The target is the protein FliT from Anaerobranca.

Target sequence: MNLIEQYQKIYHTYLEQQQALEQEDWEKLEEILNKRDSLMKDLEGKTVPEESQGEIKEILQKTLELHTQLQTEMEERLKESKQKRGEINKGKKLYQAYNQNPNHSLFLDRKK

Starting nanobody, numbered sequentially rather than by an antibody scheme: EVQLVESGGGLVQAGGSLRLSCVASGITVSDSGLAWYRQPPGNERDWVATIFGDDTMYADSVKGRFTVSRDNAKNTLYLQMNSLEPEDTATYYCWDIQNDIWGQGTLVTVSS

Predicted complex (target, then binder):
């Protein structure tokens, strides 16, 4: 598989991720992220030939745009899912009351 | 089983046009990441064009001359090639990016 093909496969995993997020299929999402990690490891140590740099740069630019968009969407969907779980789990009121000091609780939760 | 069958290649004069077809089975072209590649005689496979969802990308050498599209009712990917030049002479392949399946190829020869 040549290098442009490898970058095309990596970009396609972001399209798959977008579909999995729309369906809220978290199990499929985990499979996609593992596949991407494997494809990224296959790139280690490879040098981009000068004649391919233009094409690979274009693929990477589209990949980075989609990555950023999907990272935001993942965070929003995870926050919504935690809120629904917390509204079902009576423990959310206790957690909210315990975290009335925003400097303490929000930073600790986000760092982990 | 995923299968891709290319057709529409042939001999054409420089400046002419051809439309290549890639008929798919085992996948739905509207839901797939698909690409066109070409292999000039005695050379490595070169990327030509890609369609991901609603996005299209083109190699610099074909921008403005080639257009990728699909017909969902016929489950077919197309490559419209205009203003053909002798350096466009190659065997053209379609590729299903996710499944890593290639068609058999169709030969395009552009005479000067």

All structures and binding outcomes described here are predicted, not measured.

The first variant swaps F to A at position 52, Y to R at position 58 and Q to Y at position 98 of the binder. In the parent, F52 in CDR2 rests against target Y11, H12 and L15, Y58 grazes target E58, and Q98 in CDR3 contacts target H12 and hydrogen-bonds to E16. Predicted affinity is much lower, and the parent stays. No reliable complex emerges. Removing the ring at 52 may uncover a hydrophobic patch, but the three effects cannot be separated.

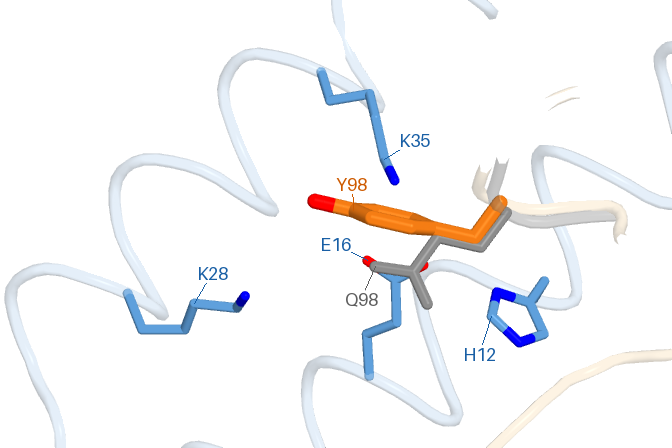
Q to Y at position 98 near target H12 and E16, with the old side chain gray, the new one orange and target residues blue. Throughout, dashed lines are the polar contacts of just the one model drawn; the text follows the consensus of the predictions, so the two can differ.

Y to V at position 58 changes only the CDR2 tyrosine that brushes target E58. The modelled interaction gets weaker, so the swap is dropped. The binder's placement becomes uncertain, which so marginal a contact does not explain. The ring may help support the nanobody's own structure.

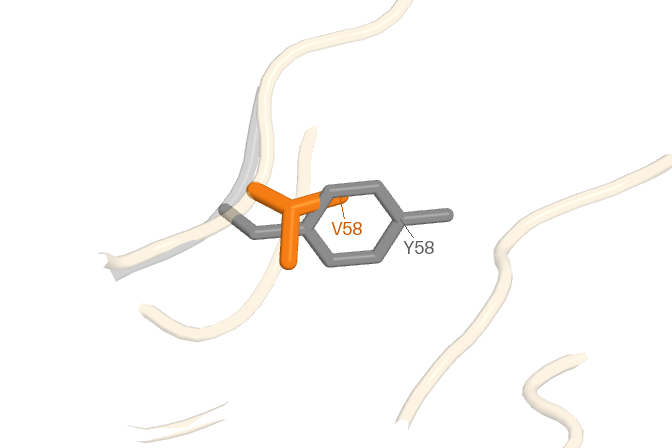
Y to V at position 58, with no target residue close enough to be drawn.

The next variant combines S to N at position 32, D to G at position 55 and D to E at position 100. Binder S32 has no steady partner, D55 skims target Y11 and K62, and D100 forms a salt bridge with target K9. The result is a large predicted loss, and none of the swaps is kept. With no dependable pose, the cause is open: a longer acid could misalign the bridge, or glycine could loosen CDR2.

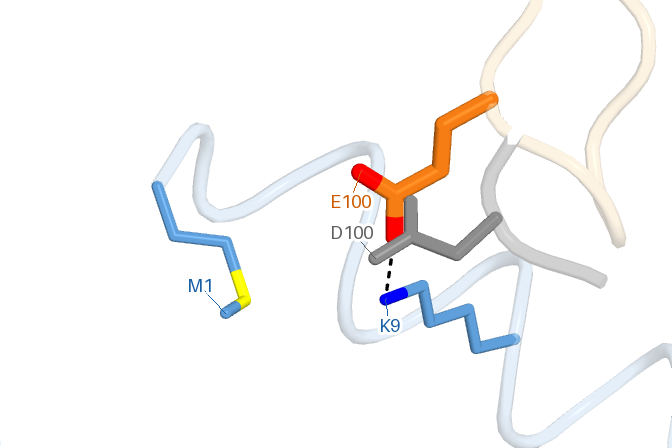
D to E at position 100, with target M1 and K9.

F to Y at position 52 comes with D to Q at position 55 and I to N at position 97. The phenylalanine covers target Y11, H12 and L15, the aspartate just reaches Y11 and K62, and the CDR3 isoleucine lies against K9 and H12. The modelled interaction gets far weaker, leaving the parent in place. No binding mode is clear. Polar asparagine may be a poor substitute for the packing isoleucine, though that swap is not isolated.

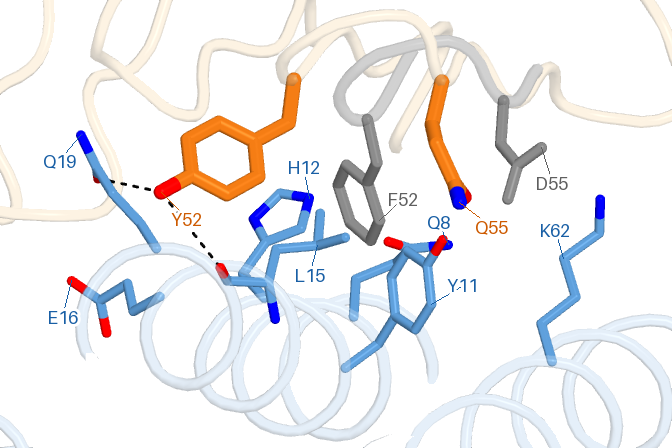
F to Y at position 52 and D to Q at position 55, near target Y11, H12, L15 and K62.

Another variant joins F to Y at position 52 with G to S at position 33 and D to L at position 55. In the parent, G33 in CDR1 hardly meets target H12, F52 lies on target Y11, H12 and L15, and D55 makes glancing contact with target Y11 and K62. Predicted affinity is higher, and this variant becomes the parent.

Binder S33 now sits against target H12 and hydrogen-bonds to it, while Y52 keeps target Y11 and L15. Binder L55 settles against target Y11 and K62. Elsewhere, binder Q98 gains a hydrogen bond to target H12, and M57 loses target Y11. Leucine plausibly suits an aromatic ring and the hydrocarbon stem of a lysine, and serine adds a polar contact with little bulk, but the gain belongs to the three swaps together.

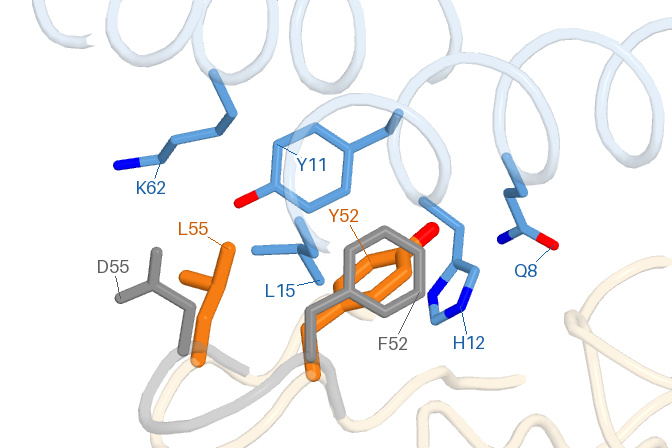
F to Y at position 52 and D to L at position 55, near target Y11, H12, L15 and K62.

S to R at position 30, Q to G at position 98 and N to D at position 99 are made together. Of the old residues, only Q98 steadily engages the target, with hydrogen bonds to H12 and E16. Predicted affinity is essentially unchanged, and the parent is retained. Binder R30 and D99 find no lasting partner, and G98 only grazes target H12, which suggests that the glutamine's bonds are dispensable.

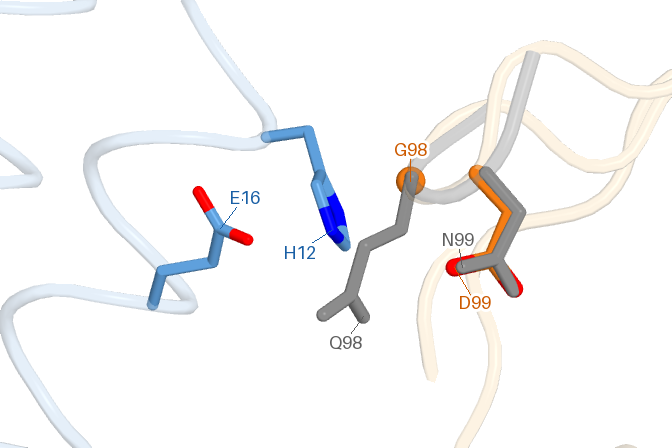
Q to G at position 98 and N to D at position 99, with target H12 and E16.

S to E at position 33 replaces the serine that hydrogen-bonds to target H12. A large predicted loss follows, and serine stays. The variant cannot be placed on the target with confidence. A long, charged side chain probably fits badly where a small hydroxyl group sat.

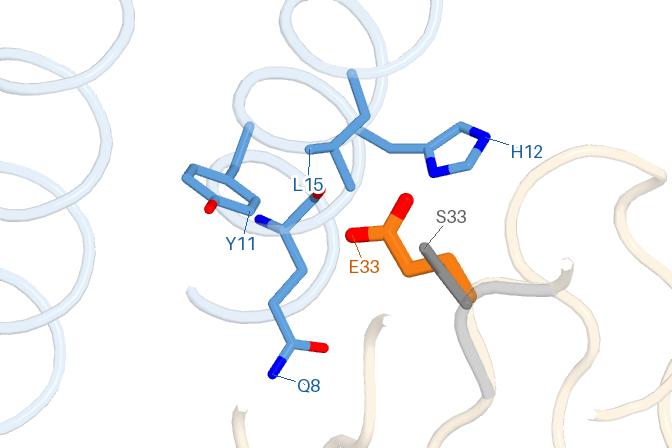
S to E at position 33, laid onto the parent's pose beside target Q8, Y11, H12 and L15.

The next swaps are A to D at position 35, M to N at position 57 and W to R at position 95. Binder A35 lightly touches target Q8, M57 lies across target E58, I59 and K62, and W95 leans on target E5 and K9. Predicted affinity is far lower, and all three are discarded. No trustworthy pose remains. Each swap makes a nonpolar side chain polar or charged, so lost packing and the cost of burying such groups are plausible causes.

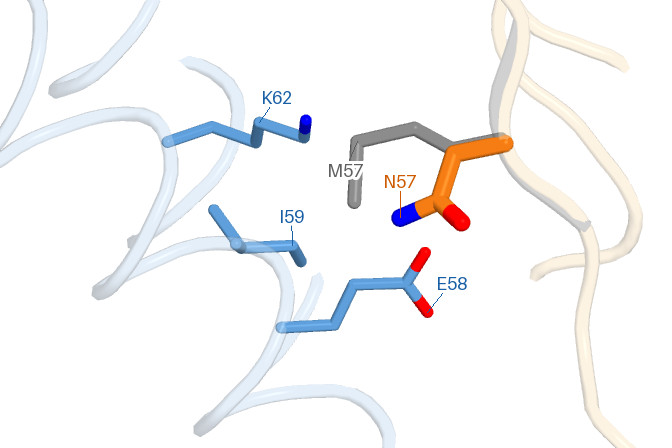
M to N at position 57, laid onto the parent's pose beside target E58, I59 and K62.

Q to G at position 98 is now made alone, removing the side chain that hydrogen-bonds to target H12 and E16. The modelled interaction gets stronger, and the swap is carried forward. Glycine has only faint contact with H12, so the contacts do not explain the gain. Perhaps CDR3 relaxes, or the bonds never repaid the cost of ordering and desolvating glutamine. The swaps at 30 and 99 appear to have cancelled this benefit earlier.

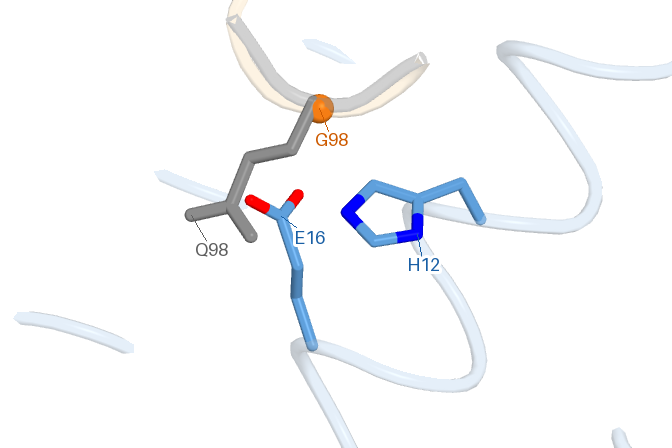
Q to G at position 98, with target H12 and E16.

Y to P at position 52 exchanges the ring that spans target Y11 and L15. This brings a large predicted loss, and tyrosine is kept. Proline still meets Y11 but no longer reaches L15. It likely covers too little of this nonpolar patch, and its constrained backbone may also distort CDR2.

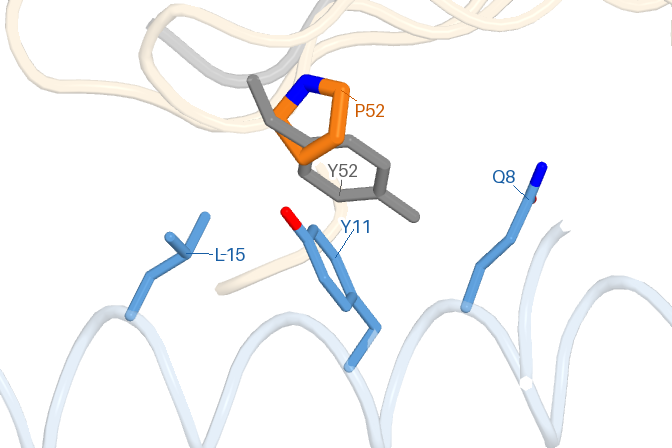
Y to P at position 52, with target Q8, Y11 and L15.

I to L at position 97 alters a side chain nestled against target Q8, K9 and H12. Predicted affinity is lower, so isoleucine remains. Leucine holds Q8 and H12 but gives up K9. Since the two are isomers, the position of the branch seems to matter as well as hydrophobicity.

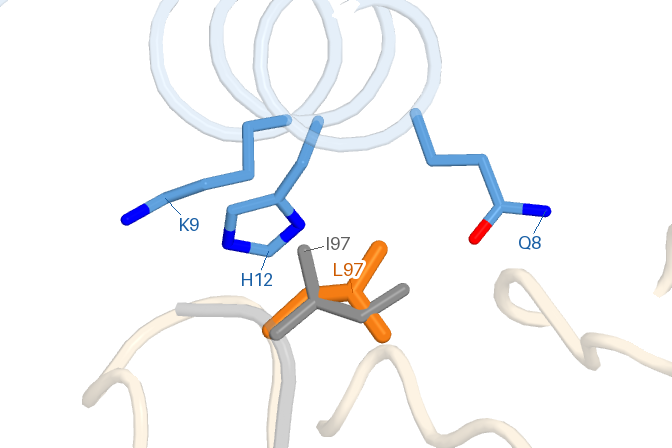
I to L at position 97, with target Q8, K9 and H12.

The reverse swap, L to I at position 55, acts on the residue lying against target Y11 and K62. The modelled interaction gets weaker, and the parent stands. Isoleucine contacts only K62. Branching nearer the backbone probably leaves too little bulk where the target's tyrosine ring lies.

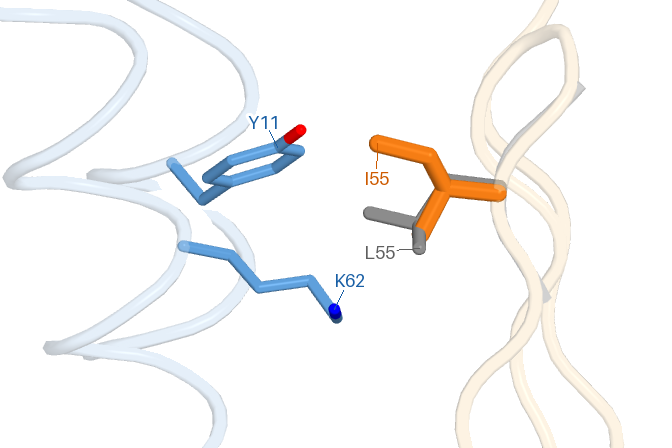
L to I at position 55, with target Y11 and K62.

S to L at position 33 is combined with T to S at position 50 and W to N at position 95. In the parent, S33 hydrogen-bonds to target H12, T50 does so to target Q8, and W95 spreads over target E5, Q8 and K9. The predicted loss is large, and the variant is set aside. It has no well-defined pose. Crowding at 33 and removal of the broad indole ring could both contribute.

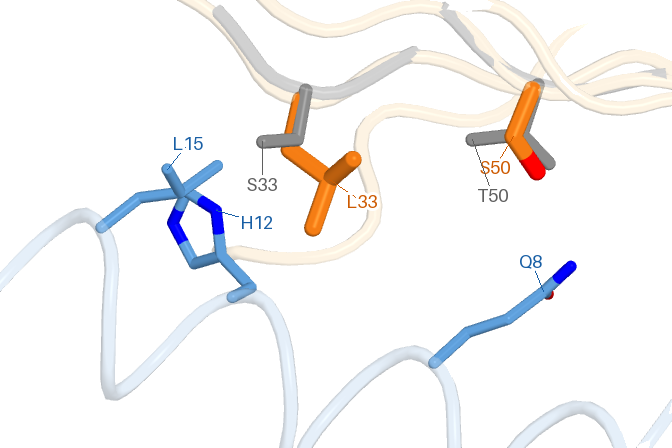
S to L at position 33 and T to S at position 50, laid onto the parent's pose beside target Q8, H12 and L15.

A to G at position 59 takes the methyl group from a CDR2 residue that scarcely reaches target E55. There is a predicted gain, making this the new parent. Glycine's own contact with E55 stays marginal, but the binder's framework W47 now also rests on target I59. A smaller, more flexible residue may let that tryptophan settle closer.

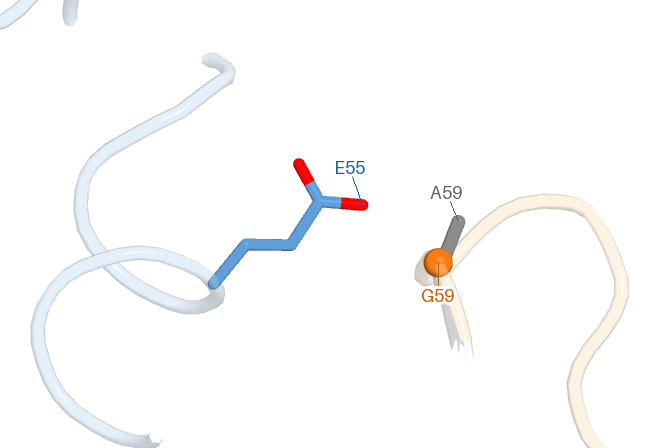
A to G at position 59, with target E55.

G to S at position 98 adds a small side chain where glycine brushes target H12. The modelled interaction stays about as strong, and glycine is retained. Serine touches H12 and hydrogen-bonds to it, and binder Y52 gains a hydrogen bond to the backbone of target Q8. These bonds may merely offset the loss of bound water and of glycine's freedom.

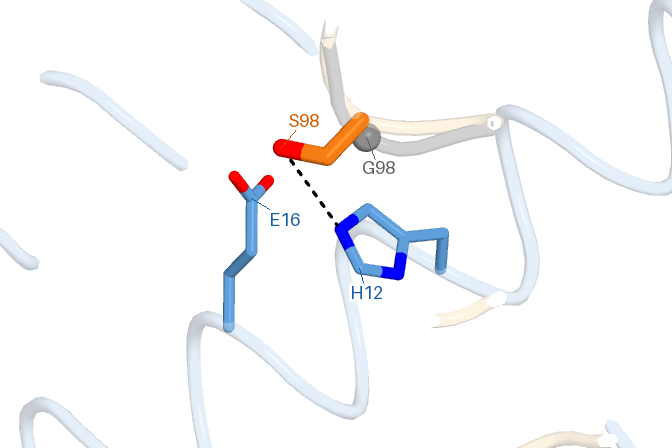
G to S at position 98, with target H12 and E16.

G to D at position 98 puts an acid in place of the same glycine at the edge of target H12. Predicted affinity is much lower, and the swap is rejected. Aspartate contacts H12 and forms a salt bridge with target K35, but it sits near the negative target E16, and binder D100 loses its bridge to target K9. The repulsion and the lost pair likely outweigh the new one.

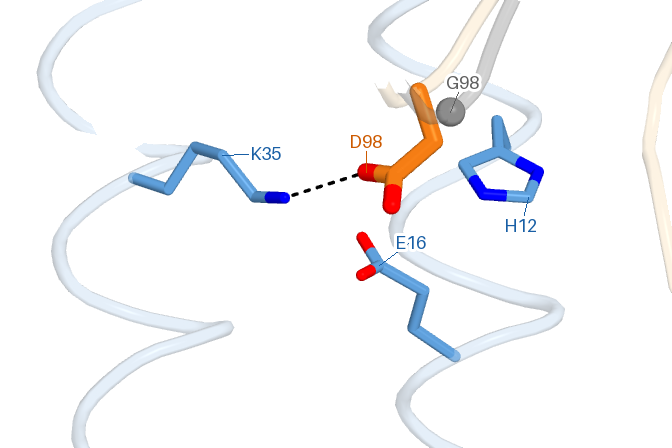
G to D at position 98, with target H12, E16 and K35.

S to Q at position 33 lengthens the polar side chain that hydrogen-bonds to target H12. The modelled interaction gets much weaker, so serine stays. Glutamine touches target Y11, H12 and L15, yet the hydrogen bond is gone and binder Y52 loses its hold on Y11. Together with the glutamate result, this suggests a shortage of room, whatever the charge.

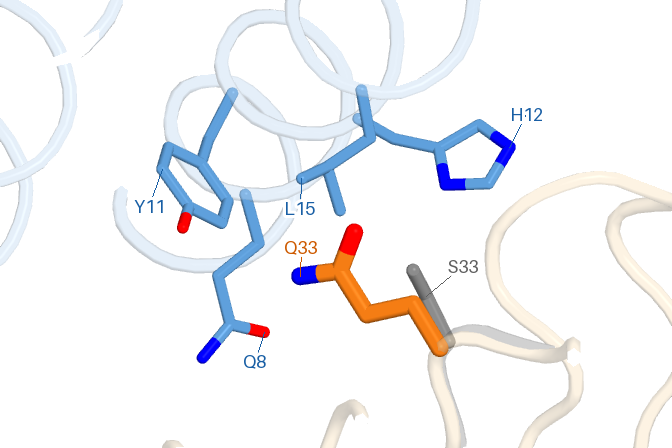
S to Q at position 33, with target Q8, Y11, H12 and L15.

S to N at position 33, L to Y at position 55 and D to Y at position 100 are applied together. The serine hydrogen-bonds to target H12, the leucine lies on Y11 and K62, and the aspartate pairs with K9. The outcome is a large predicted loss, and the parent is unchanged. No convincing complex forms. All three side chains grow and the acid facing target K9 disappears, so several causes are possible.

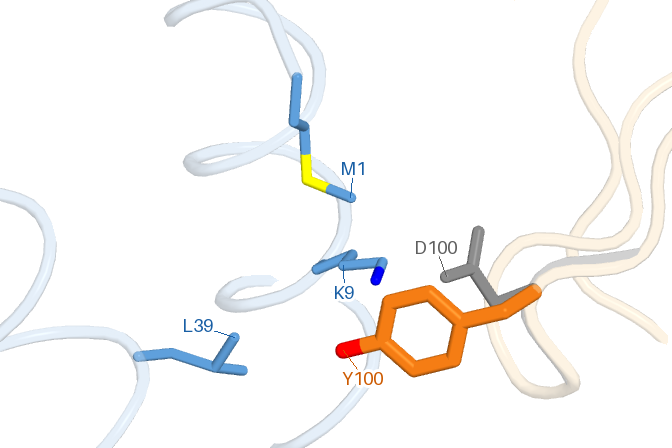
D to Y at position 100, laid onto the parent's pose beside target M1, K9 and L39.

The best design carries G to S at position 33, F to Y at position 52, D to L at position 55, A to G at position 59 and Q to G at position 98. Its predicted affinity is much higher than that of the starting nanobody, and its interface is modelled with confidence.

Final sequence: EVQLVESGGGLVQAGGSLRLSCVASGITVSDSSLAWYRQPPGNERDWVATIYGDLTMYGDSVKGRFTVSRDNAKNTLYLQMNSLEPEDTATYYCWDIGNDIWGQGTLVTVSS

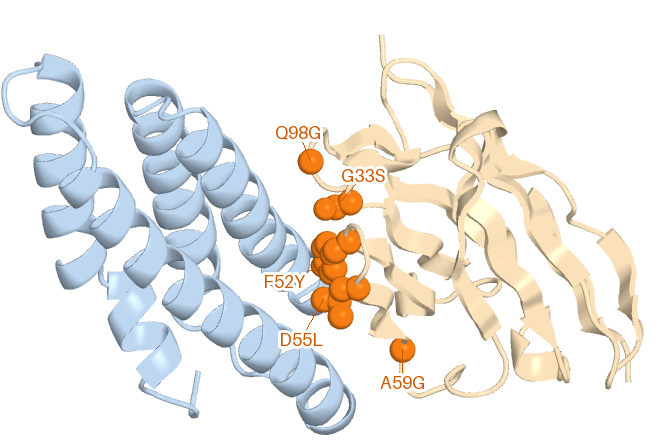
The whole final complex, with the target pale blue, the binder pale orange and the side chains that differ from the start as orange spheres.

The predictions favor a binder that covers two helical stretches of FliT, I4 to L15 and E55 to K62, with closely fitted aromatic and aliphatic side chains. In CDR2, that means an aromatic ring at 52 over target Y11 and L15, leucine at 55 against target Y11 and K62, and the original methionine at 57 across target E58, I59 and K62. In CDR3, W95 covers target E5 and K9, and I97 meets target Q8, K9 and H12. The binder's framework residues Y37, R45, W47, K63 and W102 also take part in the modelled interface, although no variant tests them.

Among polar contacts, the favored design has a small serine at 33 for target H12, threonine at 50 for target Q8 and aspartate at 100 for target K9, though the last two are never varied alone. Glycine is preferred at 59, and glycine or serine at 98. The predictions disfavor long side chains at 33, proline at 52, an acid at 98 beside target E16, and exchanges between leucine and isoleucine at 55 or 97. They give no reason to add a hydrogen bond or salt bridge for its own sake, least of all where it disturbs a neighboring contact.